User: What chemical problem does this site on GldH, a gliding motility-associated lipoprotein from Bacteroides, pose for a nanobody?

Expert: Its strands mix aromatic and aliphatic side chains with acidic and basic ones, so a binder must cover greasy surface while satisfying nearby polar groups. All structures and binding outcomes here are predictions from modelled interfaces, not measurements.

User: These are the sequences, each numbered sequentially rather than by an antibody scheme.

Target: MNSRRKTNPTAFGRNLLQLLAVCALCACDKQAVYHNFHSLPSEGWSKQDTVVFDVTVPDSQTNYRLDIEIRNTNRYPYQDIGLGLCYCGPGISQTTTDSLHYILADRQGHWKGEGWGGLYQTRFPAGTIRIDSAGTYRLKLIHTLPNETLPGINDIGIRLVRQAGGSYPHQSAEK

Starting nanobody: QVQLQESGGGLVQAGGSLRLSCAASGNLDGIYSMGWYRQAPGKEREFVAAILEGDYPHYADSVKGRFTISRDNAKNTVYLQMNSLKPEDTAVYYCASDSNDYWGQGTQVTVSS

Co-folded model of the target and the binder:
Amino acid sequence: MNSRRKTNPTAFGRNLLQLLAVCALCACDKQAVYHNFHSLPSEGWSKQDTVVFDVTVPDSQTNYRLDIEIRNTNRYPYQDIGLGLCYCGPGISQTTTDSLHYILADRQGHWKGEGWGGLYQTRFPAGTIRIDSAGTYRLKLIHTLPNETLPGINDIGIRLVRQAGGSYPHQSAEK
Amino acid sequence: QVQLQESGGGLVQAGGSLRLSCAASGNLDGIYSMGWYRQAPGKEREFVAAILEGDYPHYADSVKGRFTISRDNAKNTVYLQMNSLKPEDTAVYYCASDSNDYWGQGTQVTVSS
């Protein structure tokens, strides 16, 4: 229940529940301009398999926080995961490529994610993206572990959120 | 703290339907997921269904296709629509949040043959 209930009975006249439906999209994820997942094959995530997100960004001259979300099962055999992230599109003067490393389980093997019936979901920061031009951007993810086929990753997703203050200097150093 | 209150349980004939509700109240900061477990007499509690952040539903195999979980974030309420009920669905159904952090008191579901 991450979303906040934003009931506003006075907004836009008599259809307060319908206004809350618009705010419920924002309240489910209040600042996300994009929040979506791709399912991976039950036999595993191939090292050759690039997961592609086509993201339409409505704003120009805006900084966004990028989050990566991973849903793993108990079949995932490691404590950590390595990902390669690449993104490009209009308004980005050069393609950005990042190597990302995330911890999914503690040293005792307990998953850090929210667990339900053997499915665990974790959200990780992946940095800040500066978007100069509204448009459609392509984000690509691969796993960088040595496995040809990585078992136990059910879904991988991204979440793009506007940052307060927009044009603030360099925020990619955020821990 | 978080309080969870279940409702909607009862007696129903096999093949029938019930809708359970779980209303959450209290300090809901940091609560991202809610779901249902059930416990039949003499059995261990078992997972039924959950709705994760991003409104992603997840189901136990035994209920997939028959049960539907949904959430109304404006009301802090999660629903479990149970269709095609079978006698083996008879149990006390418990609402939970963040998998194991908070639990409701349970609501009895009884499916007669």
């Amino acid at each position: 229940m991450n979303s906040r209930r934003k009931t506003n009975p006075t907004a836009f006249g008599r259809n307060l529940l319908q206004l809350l439906a618009v705010c419920a999209l924002c309240a489910c994820d209040k600042q996300a301009v994009y929040h979506n997942f791709h399912s991976l094959p039950s036999e595993g995530w191939s090292k050759q398999d690039t997961v592609v997100f086509d993201v339409t960004v409505p704003d120009s001259q805006t900084n966004y926080r990028l989050d990566i979300e991973i849903r793993n099962t108990n079949r995932y055999p490691y404590q950590d995961i390595g990902l390669g992230l690449c993104y490009c599109g209009p308004g980005i003067s050069q393609t950005t490529t990042d190597s990302l490393h995330y911890i999914l389980a503690d040293r005792q093997g307990h998953w850090k994610g929210e667990g339900w019936g053997g499915l665990y979901q974790t959200r990780f920061p992946a940095g800040t993206i500066r978007i100069d031009s509204a448009g459609t951007y392509r984000l690509k993810l691969i796993h960088t572990l040595p496995n040809e086929t990585l078992p136990g990753i059910n879904d991988i997703g991204i979440r793009l959120v506007r940052q307060a203050g927009g044009s603030y200097p360099h925020q990619s150093a955020e821990k | 703290q978080v309080q969870l209150q279940e409702s909607g349980g009862g007696l129903v004939q096999a093949g029938g339907s019930l809708r359970l509700s779980c209303a959450a109240s209290g300090n809901l900061d940091g609560i991202y997921s809610m779901g249902w477990y059930r416990q039949a007499p003499g059995k261990e509690r078992e997972f039924v269904a959950a709705i994760l952040e991003g409104d992603y539903p997840h189901y136990a195999d035994s209920v997939k296709g028959r049960f539907t979980i949904s959430r109304d974030n404006a009301k802090n309420t999660v629903y479990l629509q149970m269709n095609s009920l079978k006698p083996e669905d008879t149990a006390v159904y418990y609402c939970a949040s963040d998998s194991n952090d908070y639990w409701g008191q349970g609501t009895q579901v009884t499916v007669s043959s």

How do they meet?

Expert: Binder S33, Y37, F47, A50, L52, H58 and A96 surround target W116. Binder Y56 lies against target R71 and L119, and binder E53 forms a salt bridge with target R123.

User: What does A96→W in CDR3 do?

Expert: The candidate ranks lower, with no reliable pose. Alanine already touches target W116, so a second indole probably lacks room.

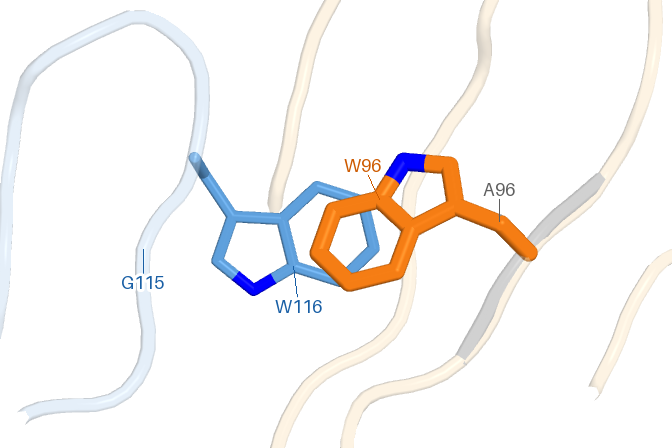
A96→W overlaid on the earlier pose near target G115 and W116, with the old side chain gray, the new orange and the target blue. In every panel, a dashed line is a polar contact in that particular model; a bond that most other predictions lack is treated as absent in the text.

User: And D98→K, also in CDR3?

Expert: The modelled interface improves greatly, making this the running best. Aspartate sat beside target E114, acid against acid. With lysine the pose shifts and the residue's backbone hydrogen-bonds to E114, although binder S33 loses its bond to target W116. Relief of charge repulsion is the likely benefit.

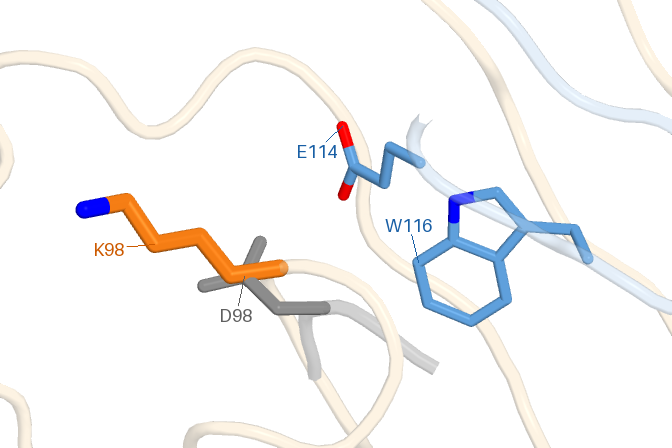
D98→K beside target E114 and W116.

User: What about Y32→K + H58→Y, in CDR1 and CDR2?

Expert: The pair is expected to reduce affinity. Y32 rested on target R123, whereas lysine only grazes target E114. Y58 keeps histidine's packing on target W116 and L119, but of two hydrogen bonds to the target backbone retains only that to G117. Binder E53 also loses contacts. This candidate alone cannot assign the blame.

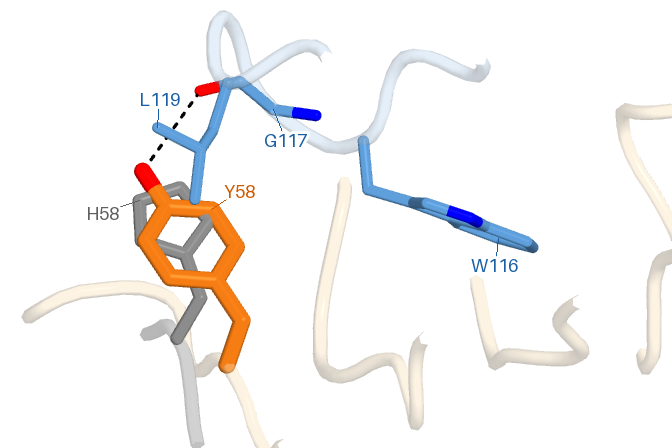
H58→Y with target W116, G117 and L119.

User: How does L28→P in CDR1 fare?

Expert: It ranks lower. Neither residue steadily touches the target, and binder S33 even regains its bond to target W116, so contacts do not explain the result.

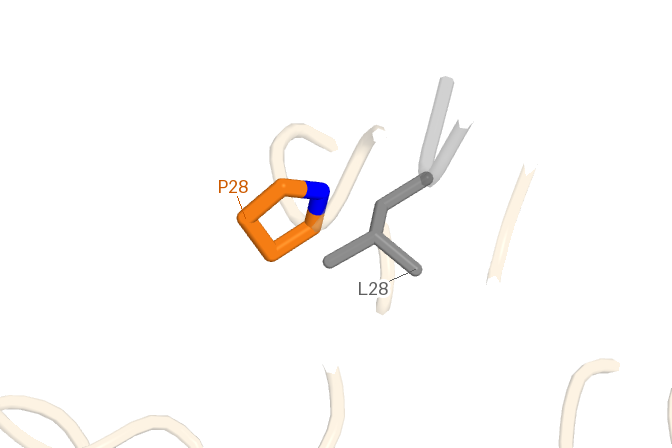
L28→P, with no target residue near enough to draw.

User: Suppose we take G35→Y + D55→S, in CDR1 and CDR2?

Expert: The modelled interface deteriorates sharply, leaving no dependable pose. G35 only skimmed target W116, and D55 target C28. A ring replacing glycine may crowd W116, though serine could contribute too.

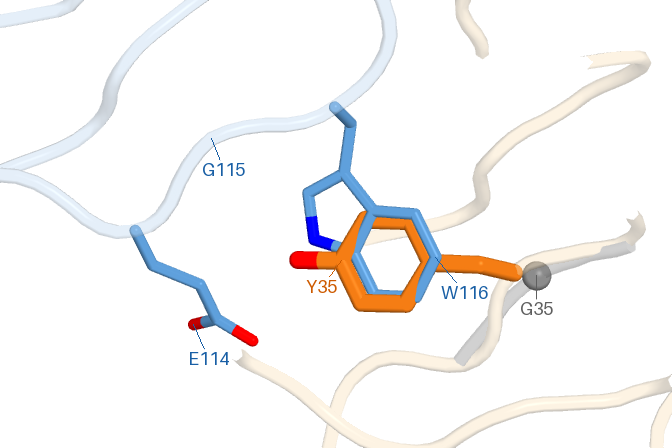
G35→Y overlaid on the earlier pose near target E114, G115 and W116.

User: And Y32→F + Y56→P?

Expert: This ranks far lower, and no pose is trustworthy. Y32 lay on target R123, while Y56 in CDR2 covered target R71 and L119 and hydrogen-bonded to N154. The pair removes both hydroxyls and one aromatic ring, and either replacement could matter.

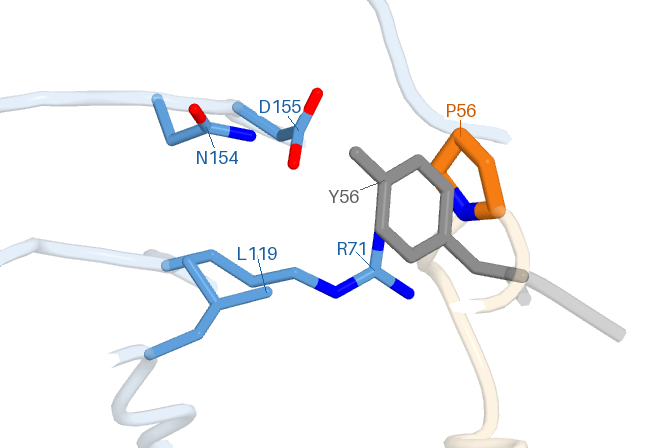
Y56→P overlaid on the earlier pose near target R71, L119, N154 and D155.

User: What does G35→W do alone?

Expert: Expected affinity drops steeply, again without a reliable pose. With just one replacement, this supports the inference that the space beside target W116 cannot take bulk.

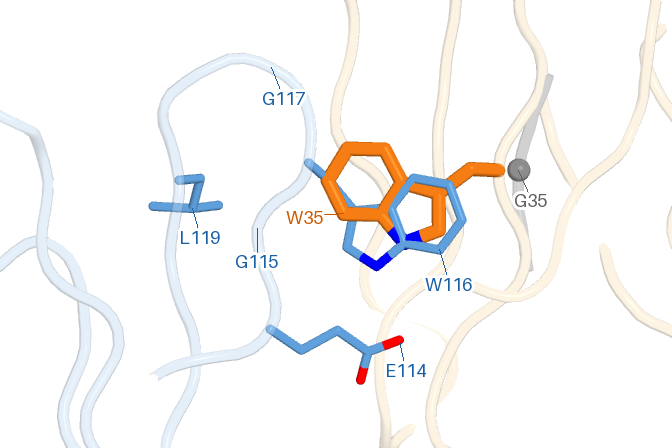
G35→W overlaid on the earlier pose near target E114 through G117 and L119.

User: How about S97→R + S99→N in CDR3?

Expert: The modelled interface deteriorates. Arginine, like serine, only brushes target W116. S99 hydrogen-bonded to target E114 and G115, whereas asparagine merely rests on G115. The pose shifts and binder K98 loses its bond to E114, suggesting a looser hold there.

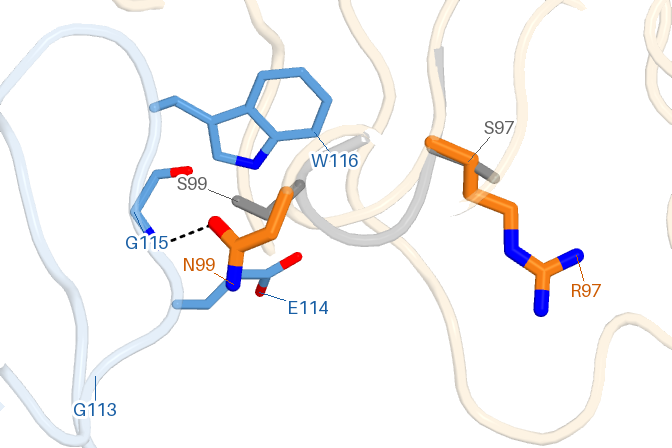
S97→R + S99→N near target G113 through W116, with the old binder overlaid on the new pose.

User: What happens with G54→P + H58→Y in CDR2?

Expert: The candidate ranks far higher and becomes the running best. Glycine scarcely reached target H35 and F37, but proline packs against both and may steady the loop. Y58 covers target W116, G117 and L119, hydrogen-bonding to the G117 backbone. Binder E53 no longer sits near acidic target E69. Neither replacement is isolated, but Y58 is evidently tolerated here, casting suspicion on Y32→K earlier.

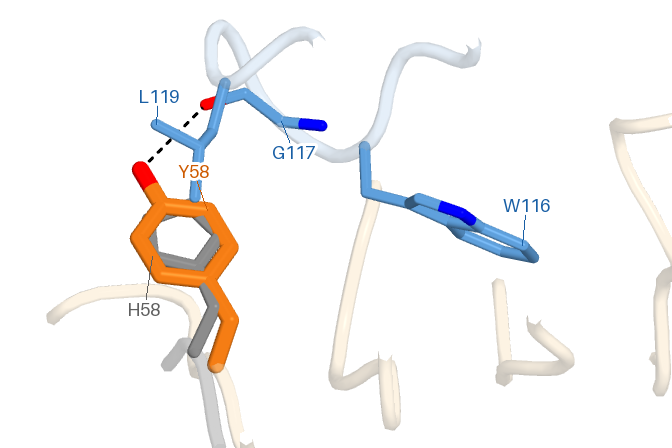
H58→Y against target W116, G117 and L119.

User: And G35→M?

Expert: It is expected to reduce affinity greatly. Methionine grazes target G115 instead of W116, the pose shifts, and binder F47 and Y58 lose contact with target G117. Even a flexible side chain seems too large here.

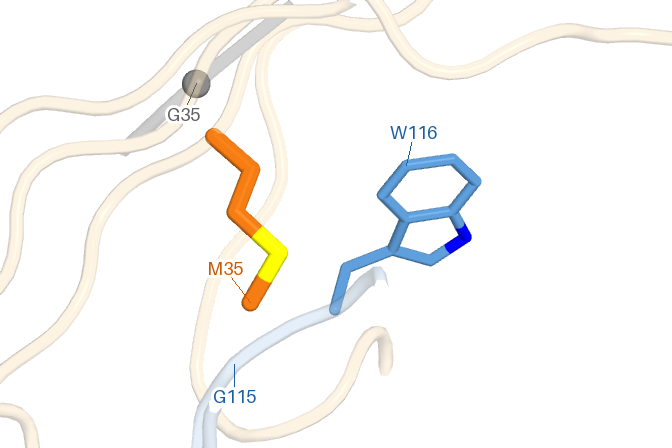
G35→M near target G115 and W116.

User: What about E53→D + Y58→E?

Expert: The modelled interface deteriorates badly, with no credible pose. E53 made a salt bridge to target R123 and backbone hydrogen bonds to target R71 and Q121. Aspartate may fall short of R123, while glutamate at 58 puts charge where a ring covered hydrophobic surface.

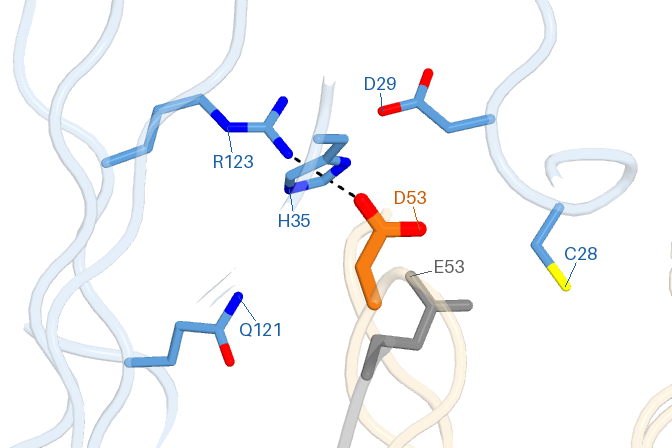
E53→D near target C28, D29, H35, Q121 and R123.

User: And S33→F + P54→A?

Expert: They rank far lower, and the pose is uncertain. S33 in CDR1 hydrogen-bonds to target E114 and W116 in the running best, which phenylalanine's side chain cannot do. Alanine also offers target H35 and F37 less surface than proline.

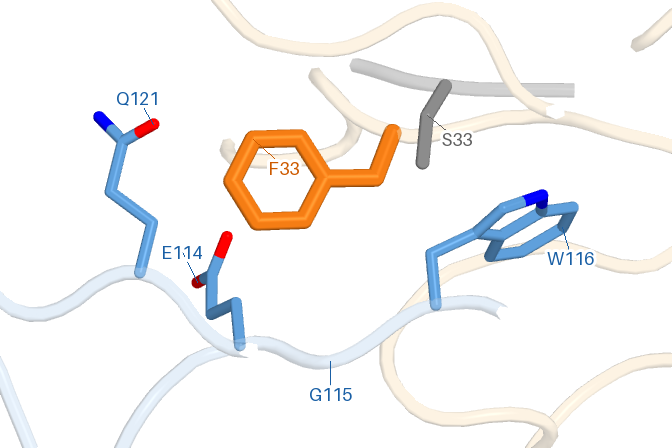
S33→F near target E114, G115, W116 and Q121.

User: What does A50→L in CDR2 give?

Expert: The candidate ranks lower. Leucine adds target G115 to alanine's contact with W116, but binder L52 and Y58 lose their packing on that tryptophan. Despite new CDR1 contacts with target E114, the extra bulk appears to disturb the pocket.

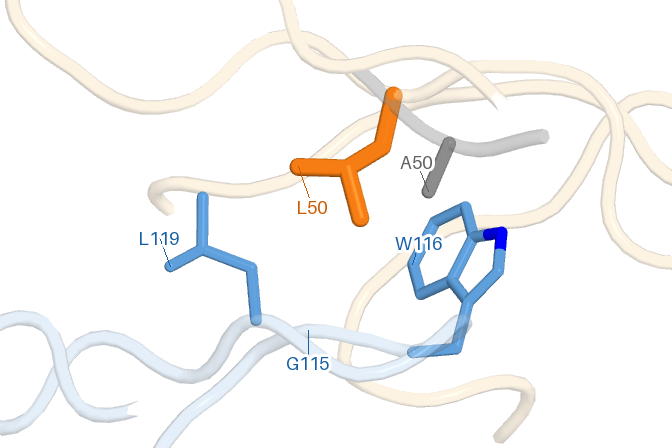
A50→L near target G115, W116 and L119.

User: How does S33→K + P54→Y do?

Expert: Predicted affinity falls markedly, and no convincing pose emerges. Lysine might complement target E114, but is much longer than the serine tucked against W116. Tyrosine may likewise overfill proline's place at target H35 and F37.

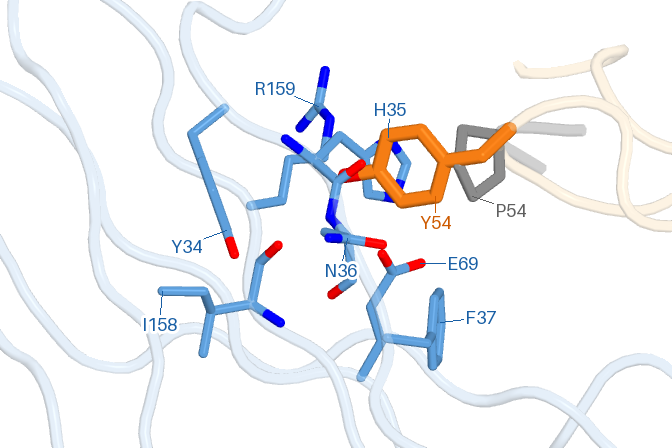
P54→Y overlaid on the earlier pose near target H35, F37 and E69.

User: And S33→P + G35→F?

Expert: The pair ranks far lower, without a settled pose. Proline removes the hydroxyl serving target E114 and W116, and phenylalanine fills the apparently tight space at 35. Either might suffice.

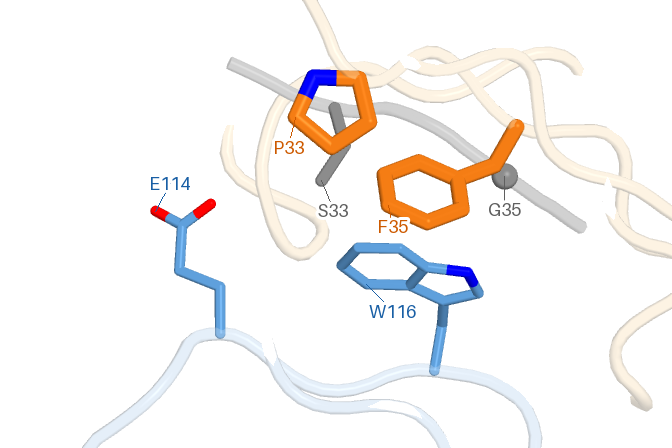
S33→P + G35→F near target E114 and W116.

User: What about S33→I by itself?

Expert: The modelled interface deteriorates severely. Isoleucine packs on target E114 and W116 but loses serine's hydrogen bonds to both, suggesting that greasy contact cannot substitute for a small polar group here.

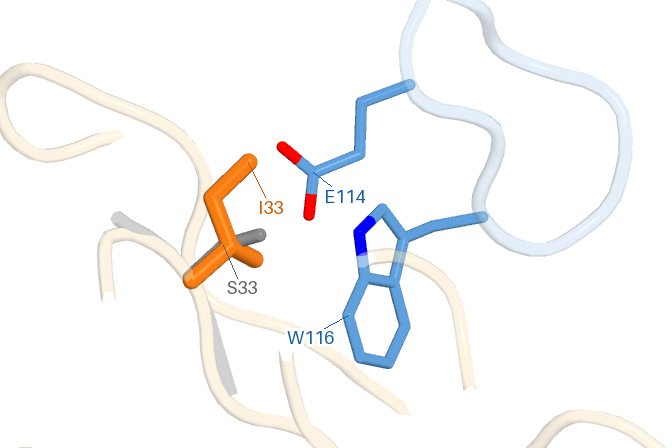
S33→I near target E114 and W116, with the old binder overlaid on the new pose.

User: And L52→F + S99→A, in CDR2 and CDR3?

Expert: This is expected to enhance affinity, and becomes the running best. Phenylalanine keeps leucine's contacts with target W116 and Q121 and also reaches L119. Alanine packs on target E114 in place of serine's backbone hydrogen bond, while binder Y32 gains contacts with target E114 and T122. Broader hydrophobic coverage may help, but the two effects cannot be separated.

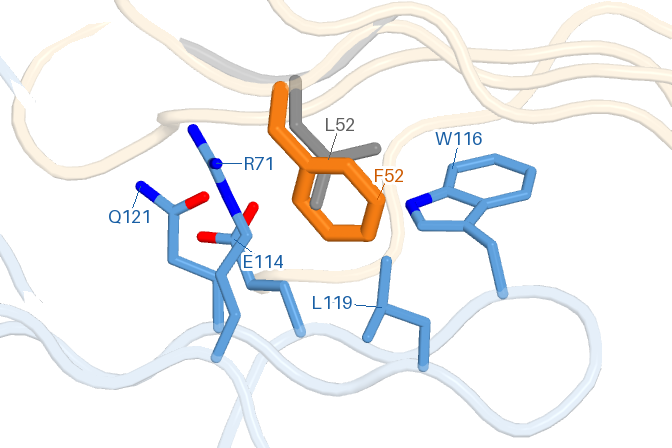
L52→F near target R71, E114, W116, L119 and Q121.

User: What follows from P54→I + Y58→L?

Expert: The candidate ranks far lower. The pose shifts, and isoleucine keeps target H35 but trades F37 for A27. Leucine retains packing on target W116 and G117 yet loses L119 and the hydrogen bond to G117. Both losses plausibly contribute.

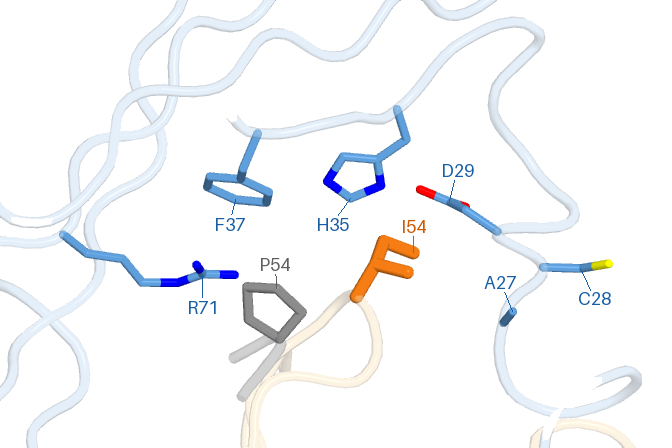
P54→I near target A27, H35, F37 and R71.

User: Which design is best overall?

Expert: The one carrying L52→F + G54→P + H58→Y + D98→K + S99→A. It ranks far above the start, with a confidently predicted interface.

Final nanobody: QVQLQESGGGLVQAGGSLRLSCAASGNLDGIYSMGWYRQAPGKEREFVAAIFEPDYPYYADSVKGRFTISRDNAKNTVYLQMNSLKPEDTAVYYCASKANDYWGQGTQVTVSS

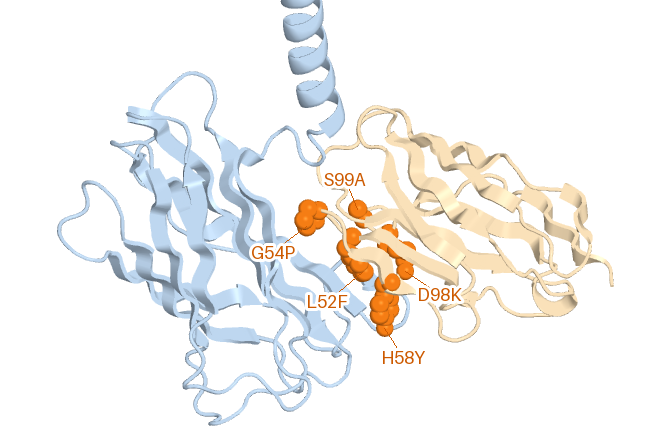
The final complex, with the target pale blue, the binder pale orange and side chains differing from the start as orange spheres.

User: So what does this target want from a binder?

Expert: The predictions favor a snug pocket for target W116, lined by aromatic binder residues Y37, F47, F52 and Y58, with G35, A50 and A96 staying small. Binder S33 supplies a compact hydroxyl for target E114 and W116, and lysine suits position 98 better than an acid.

Around that pocket, they favor binder Y32 along target Q121 to R123, E53 paired with R123, P54 against H35 and F37, and Y56 over R71 and L119, although these were only varied in pairs. They argue against bulk at binder positions 35, 50 and 96, losing the hydroxyl at 33, and placing negative charge beside target E114.